A nanobody against a DUF7344 protein from Salinigranum halophilum

A helical phenylalanine, touched by the framework, CDR2 and CDR3 of the starting nanobody, was the landmark of this site on the DUF7344 domain-containing protein from Salinigranum halophilum. All structures here were modeled, and every verdict on binding is a prediction drawn from those models, not a measurement.

Target sequence: MSSTSGSNRTQLPTGEVDLTADELFSVLSDRRRRCVLSALYREDDQLTRESLTAELAHGTQDDPREAAVHLHHLVLPKLEGTTLVSCPNEELVALTSDGSSVATWLDAVT

Starting nanobody: EVQLVESGGGVVQPGGSLRLSCVASRITYILNNVAWYRQTPGNQRDWLATILSFGLTLYADSVKGRFTVSRDNAKNTVYLQMNSLRPEDTALYYCRDYTNDYWGQGTLVTVSS

The two are predicted to dock like this:
Amino acid sequence: MSSTSGSNRTQLPTGEVDLTADELFSVLSDRRRRCVLSALYREDDQLTRESLTAELAHGTQDDPREAAVHLHHLVLPKLEGTTLVSCPNEELVALTSDGSSVATWLDAVT
Amino acid sequence: EVQLVESGGGVVQPGGSLRLSCVASRITYILNNVAWYRQTPGNQRDWLATILSFGLTLYADSVKGRFTVSRDNAKNTVYLQMNSLRPEDTALYYCRDYTNDYWGQGTLVTVSS
């Protein structure tokens, strides 16, 4: 819990979250997953799927239909599977506690 | 089709240094997200260090301060600089590409007096 110092962090947050280093690197290797985590962080930890699709399309310079396909089939399944986001209903995507910790760390190191 | 190739392993005395290299078998395959692991007989592979596509480097506590991972984009090569080597660092060292989950066959490091 206290393994990080302020907002400028270079250490892996695995002691603060329920992920192994290996799982975290797998998540962070894909720029689309990083884009979604960062967008949720900037927007107070949740967005609608529509808004998140727009953020992803902008951040990756994909057309919105392609971004929606990637978000639904690739990005969200991985982020949910690692318990970094949750989808409380069909329209909302939210950072979990672990997701907020990872996203905060990601913001500090990028 | 793509395999990673580690090199630079060898025999060194305690306190010595080695630099390992990781390249792709195809010159056109760009190494972006690479990690180093090591394995002793009968044990799982242990993660050591990672360099991510956006430049961040991360280390396991067991090697922090002694090992440094780096990337030379012009040579498309990822390095592991290992300093202050100890007998317990004796292992087979692997690099792994997280982008497409490719592995190398490993390079042996032996630290012995």

Numbering is sequential along each chain and follows no antibody scheme. Initially, the binder's CDR2 covered target F25 and nearby L28, W105, L106 and V109, while binder Y37, R96 and Y98 made polar contacts with target D22. All mutations were in the binder, and each trial was built on and compared with the best design so far, the parent sequence.

Trial 1 made S53->E + L58->F in CDR2, where S53 grazed target R34 and L58 lay against target L12, F25 and W105. The variant ranked worse. Its pose was too uncertain to show which mutation mattered.

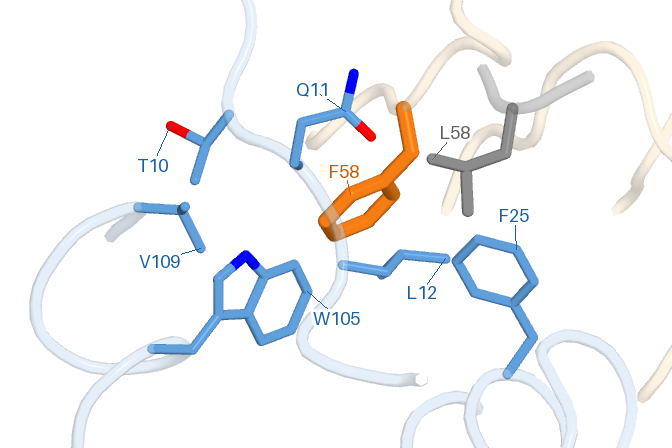
L58->F near target L12, F25 and W105, with the old side chain gray, the new one orange and target residues blue. These views use one predicted model apiece and draw its polar contacts as dashes; some don't hold up in repeat predictions, and the text doesn't count them.

Trial 2 combined F54->I + Y98->R. F54 in CDR2 rested on target R34, L106 and T110, while Y98 in CDR3 hydrogen-bonded to target D22 and covered F25, S26 and S29. The predicted effect was strongly negative. No reliable pose emerged, though removing aromatic rings from both loops plausibly cost packing.

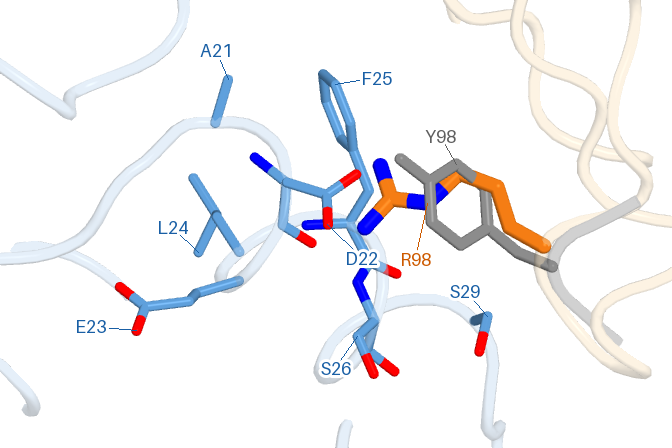
Y98->R, overlaid on the earlier pose, near target D22, F25 and S26.

Trial 3, S53->R + L58->P, replaced the serine near target R34 and the leucine on target L12, F25 and W105. It ranked far worse and could not be placed with confidence. Arginine may have repelled R34, or proline may have distorted the binder's backbone.

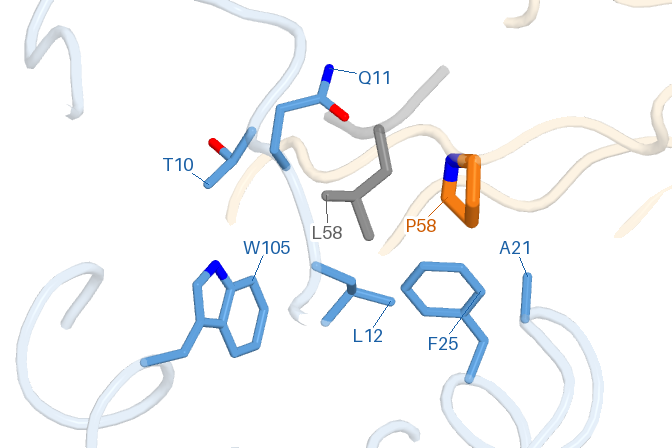
L58->P beside target L12, F25 and W105.

In trial 4, F54->V alone changed the ring lying on target R34, L106 and T110. This was predicted to impair binding severely. The pose was unresolved, but a short, branched valine probably could not span the surface that phenylalanine covered.

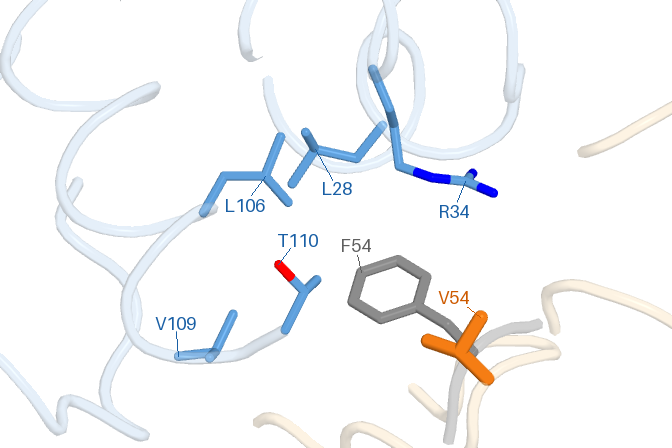
F54->V, placed on the earlier pose, with target R34, L106 and T110.

Trial 5 made L58->F by itself, at the contact with target L12, F25 and W105. It was computed to be highly unfavorable, with no dependable pose. In this background, the larger and stiffer side chain apparently was not accommodated.

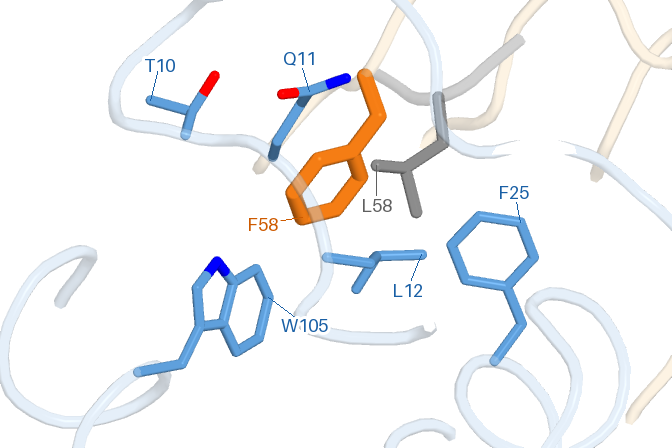
L58->F among target T10, Q11, L12, F25 and W105.

Trial 6 introduced L52->F at a CDR2 leucine that touched target L28. It ranked far better and became the parent sequence. The ring kept L28 and also reached target F25, suggesting that it filled hydrophobic space the leucine had left open. Elsewhere, binder D46 gained a hydrogen bond to target S5, binder W47 and L58 met target M1, and W47 left target A21.

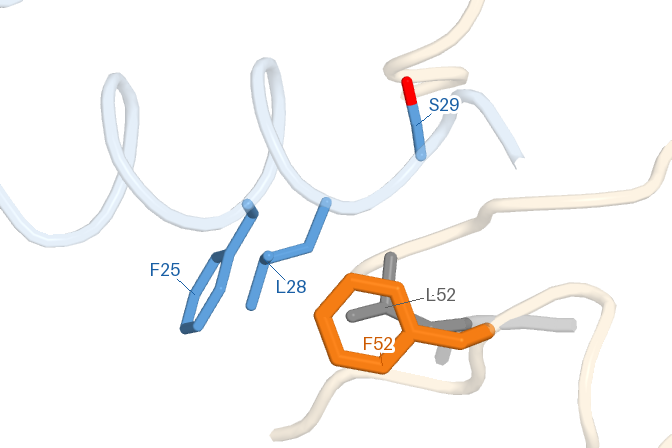
L52->F with target F25, L28 and S29.

Trial 7 paired L58->M + Y98->D. L58 now touched target M1, F25 and W105, and Y98 bonded to target D22 while lying over F25 and S26. The pair was predicted to impair binding greatly. The model was uncertain, but an aspartate beside D22 would bring like charges together while also giving up the ring.

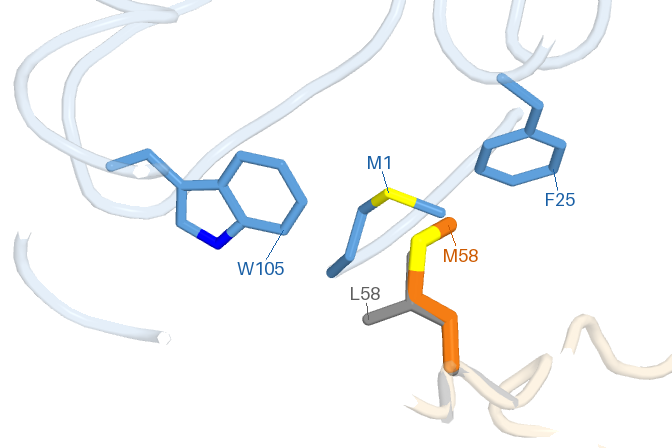
L58->M, overlaid on the earlier pose, near target M1, F25 and W105.

In trial 8, F52->T replaced the ring bridging target F25 and L28. The predicted effect was large and negative. No trustworthy pose resulted; threonine was presumably too small and polar for this hydrophobic spot.

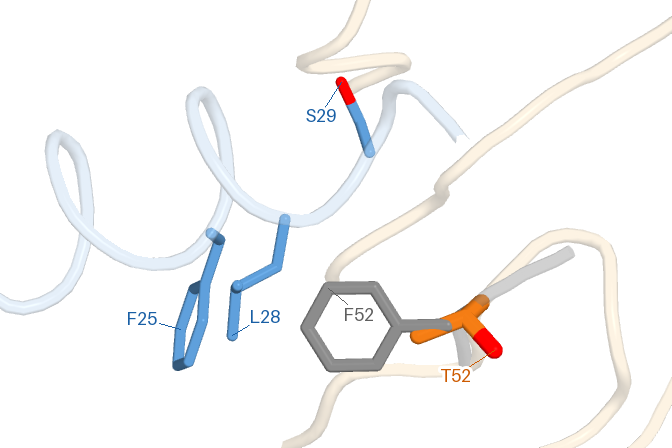
F52->T, set on the earlier pose, beside target F25, L28 and S29.

Trial 9, F52->W + S53->Q, altered that same contact with target F25 and L28, along with the serine brushing target S29 and R34. It ranked far worse, without a settled pose. The indole may have been too bulky, although glutamine could also have been responsible.

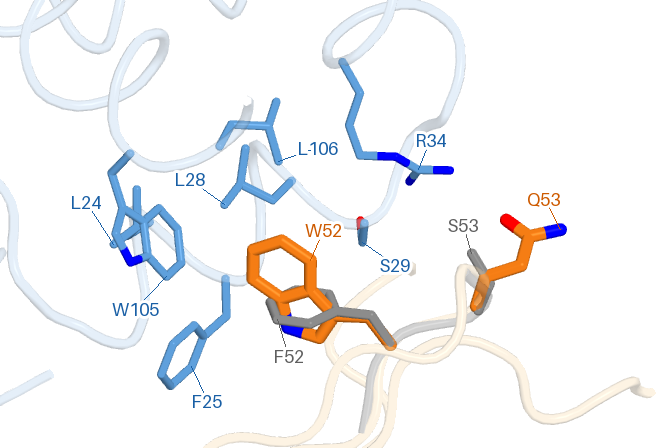
F52->W + S53->Q, overlaid on the earlier pose, near target F25, L28, R34 and W105.

Trial 10 made Y98->Q + T99->N in CDR3, where Y98 engaged target D22, F25 and S26 and T99 skimmed target S29. This was computed to be very unfavorable. The new contacts could not be read reliably, but an amide would probably replace little of tyrosine's flat packing surface.

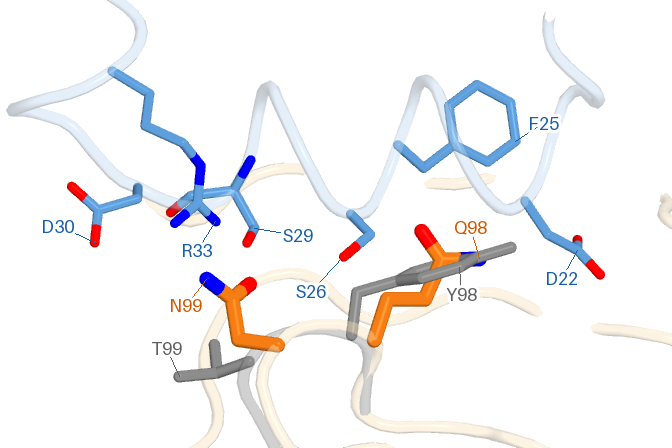
Y98->Q + T99->N, placed on the earlier pose, with target D22, F25, S26 and S29.

Trial 11 brought F52->L + L58->H to the residues flanking target F25, the first also touching target L28 and the second M1 and W105. The variant ranked far worse, and its placement was doubtful. Undoing the gain of trial 6 likely contributed, and histidine's share could not be separated.

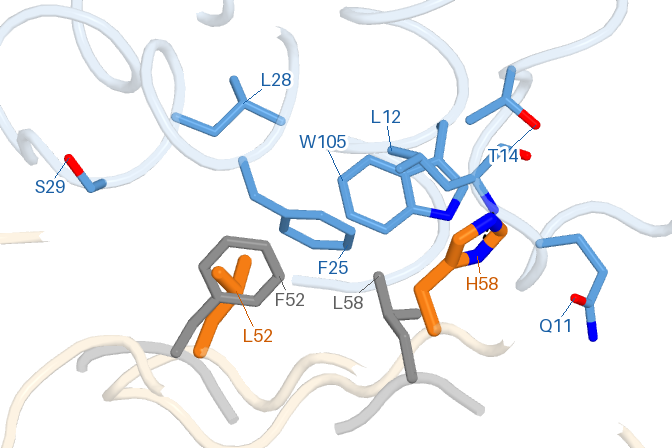
F52->L + L58->H around target L12, F25, L28 and W105.

Trial 12 combined N33->T + L58->F. N33 in CDR1 hydrogen-bonded to the backbone of target S29, and L58 sat against target M1, F25 and W105. The pair was predicted to improve binding, and both mutations entered the parent sequence. The pose shifted, with T33 bonding to S29 and F58 lying along target T10, Q11 and L12 as well as F25 and W105. Binder N32 took up a bond to the S29 backbone and binder L56 reached T10, while the contacts with target M1 and S5 disappeared, as did that between binder F54 and target L106. Since L58->F alone had ranked far worse in trial 5, its fit here probably depended on F52, T33 or the altered pose.

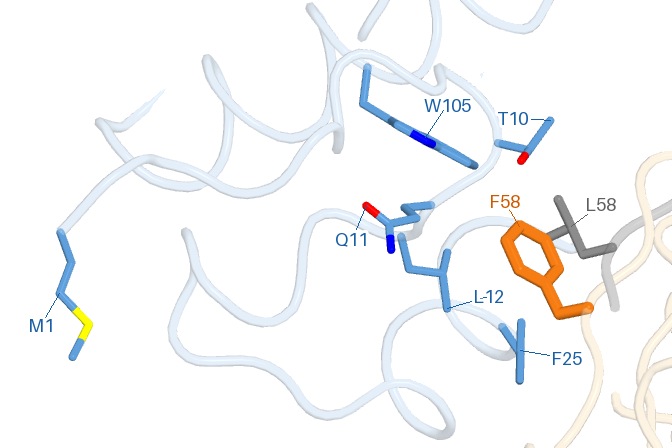
L58->F with target M1, T10, Q11, L12, F25 and W105.

Trial 13, F58->L + Y98->Q, exchanged the ring on target T10 to L12, F25 and W105, and the tyrosine on target D22, F25 and S26. The predicted effect was strongly negative. L58 retained only L12, and Q98 only F25, without the D22 hydrogen bond. A new bond from binder T99 to target S29 apparently could not offset the thinner packing.

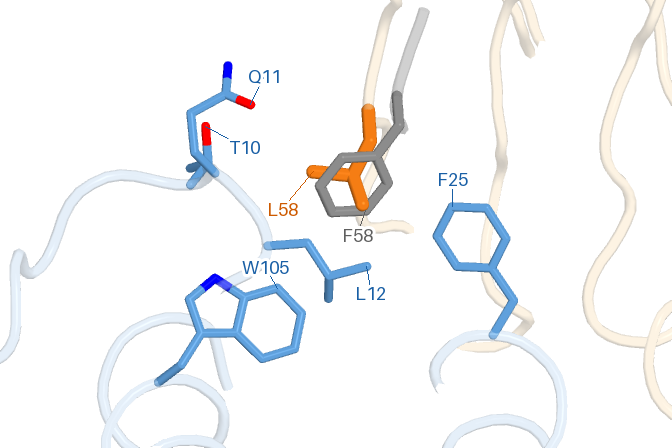
F58->L beside target T10, Q11, L12, F25 and W105.

In trial 14, F54->S changed the residue then resting on target R34 and T110. It ranked far worse and gave no credible pose. Like valine before it, serine suggested that this position needed a broad side chain, able to lie along the arginine.

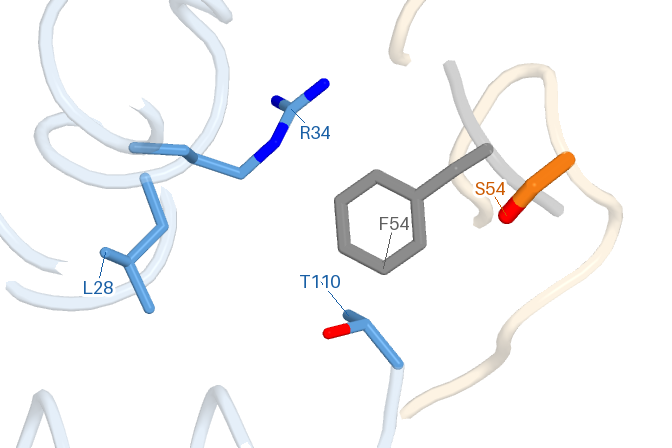
F54->S near target L28, R34 and T110.

Trial 15 made T50->F + S53->W in CDR2, where T50 contacted target F25 and S53 lightly met target R34. The combination was computed to be highly unfavorable. With the pose in doubt, crowding by either large ring was only a plausible explanation.

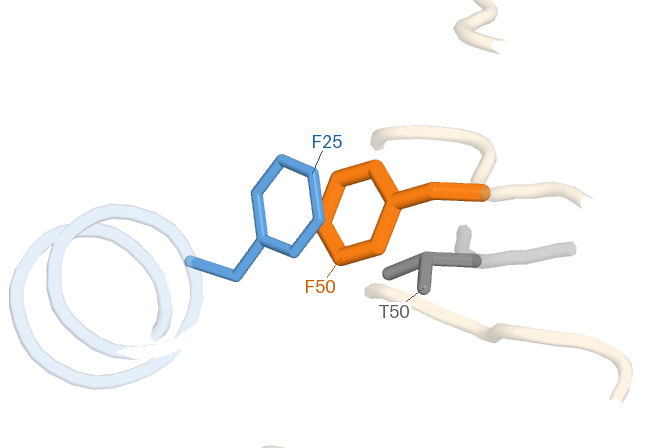
T50->F next to target F25.

Trial 16 joined T33->I + L56->K. T33 hydrogen-bonded to target S29, and L56 in CDR2 nestled against target T10, W105 and V109. Binding was predicted to be badly impaired, and no clear pose was found. Isoleucine lacks the bonding hydroxyl and lysine would bring charge to a largely nonpolar patch, so either could have been costly.

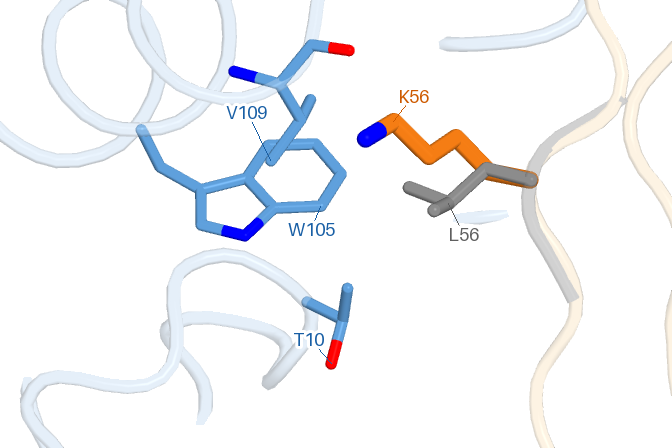
L56->K, overlaid on the earlier pose, with target T10, W105 and V109.

Trial 17, S53->G + F54->N, changed the serine at the fringe of target R34 and the ring on target R34 and T110. It ranked far worse. Although the geometry was uncertain, the result matched the other losses of F54, and glycine may also have loosened the loop.

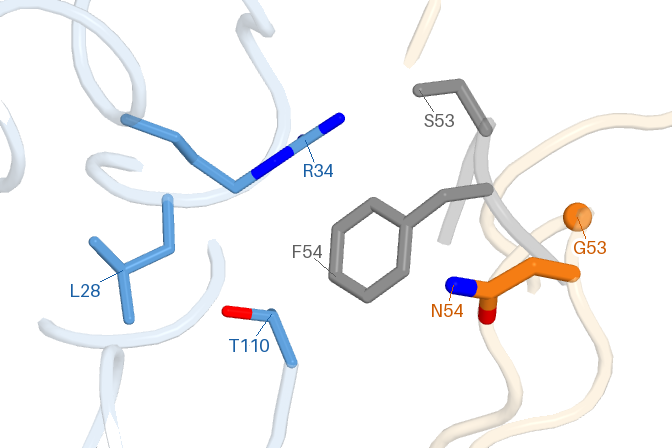
S53->G + F54->N beside target L28, R34 and T110.

Trial 18 made N32->D + F58->Y. N32 in CDR1 bonded to the backbone of target S29, and F58 covered target T10 to L12, F25 and W105. The predicted effect was positive, making this the parent sequence. D32 stayed against S29 but traded its hydrogen bond for a salt bridge with target R34. Y58 hydrogen-bonded to the T10 backbone and kept its packing with T10, L12 and F25. Around them, binder F52 reached target W105, binder S53 bonded to R34, and the backbone of binder T33 bonded to S29. Both the charge pairing and the added hydroxyl could have helped, but neither was tested alone.

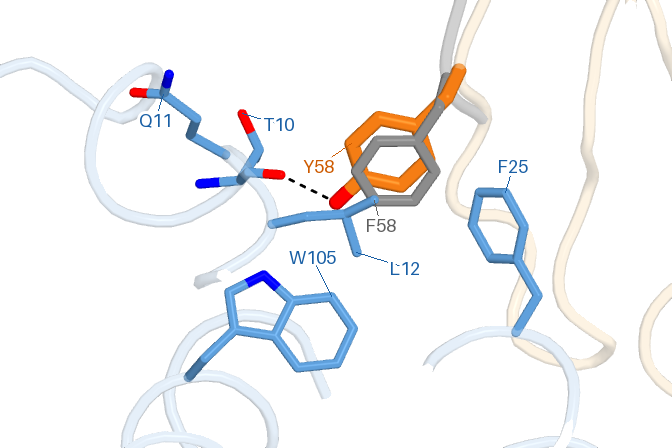
F58->Y among target T10, Q11, L12, F25 and W105.

In trial 19, F52->L replaced the ring now touching target F25, L28 and W105. It was computed to be unfavorable. Leucine held F25 and W105 but lost L28, and binder W47, L56 and Y58 lost their packing against target F25, W105 and T10, respectively. The ring therefore seemed to help seat the surrounding interface.

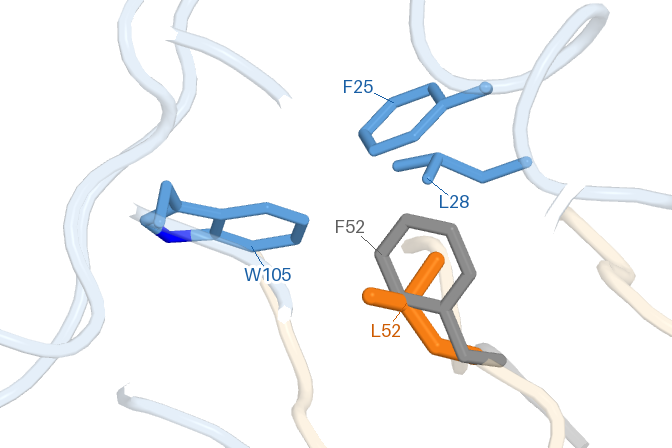
F52->L with target F25, L28 and W105.

The best design overall came from trial 18. It carried N32->D + N33->T + L52->F + L58->Y, ranked far better than the starting nanobody, and had a confidently modeled interface.

Final nanobody: EVQLVESGGGVVQPGGSLRLSCVASRITYILDTVAWYRQTPGNQRDWLATIFSFGLTYYADSVKGRFTVSRDNAKNTVYLQMNSLRPEDTALYYCRDYTNDYWGQGTLVTVSS

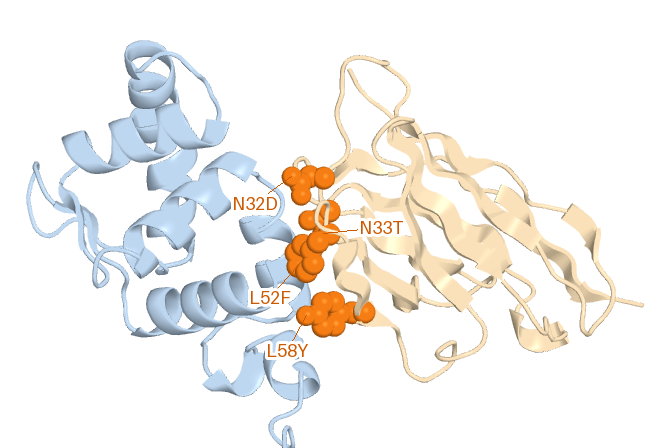
The whole final complex, with the target pale blue, the binder pale orange and side chains that differ from the start as orange spheres.

For this target, the predictions favored a hydrophobic, largely aromatic binder face around target F25. The clearest preferences were phenylalanine at binder position 52, across target F25, L28 and W105, and phenylalanine at 54, against target R34, L106, V109 and T110. Binder W47, T50, L56 and Y98 completed the face, though none was mutated alone. At 58 the preference depended on context, with a ring accepted only alongside F52 and T33, and tyrosine able to bond to the target T10 backbone.

Around that core, the favored design matched charges and hydrogen bonds, pairing binder D32 and S53 with target R34, binder R96 with target D22, and binder T33 and T99 with target S29. The predictions argued most directly against smaller side chains at 52 or 54. On the weaker evidence of paired mutations, they also disfavored replacing Y98, adding bulk at 50 or 53, placing a charge at 56, and putting proline at 58.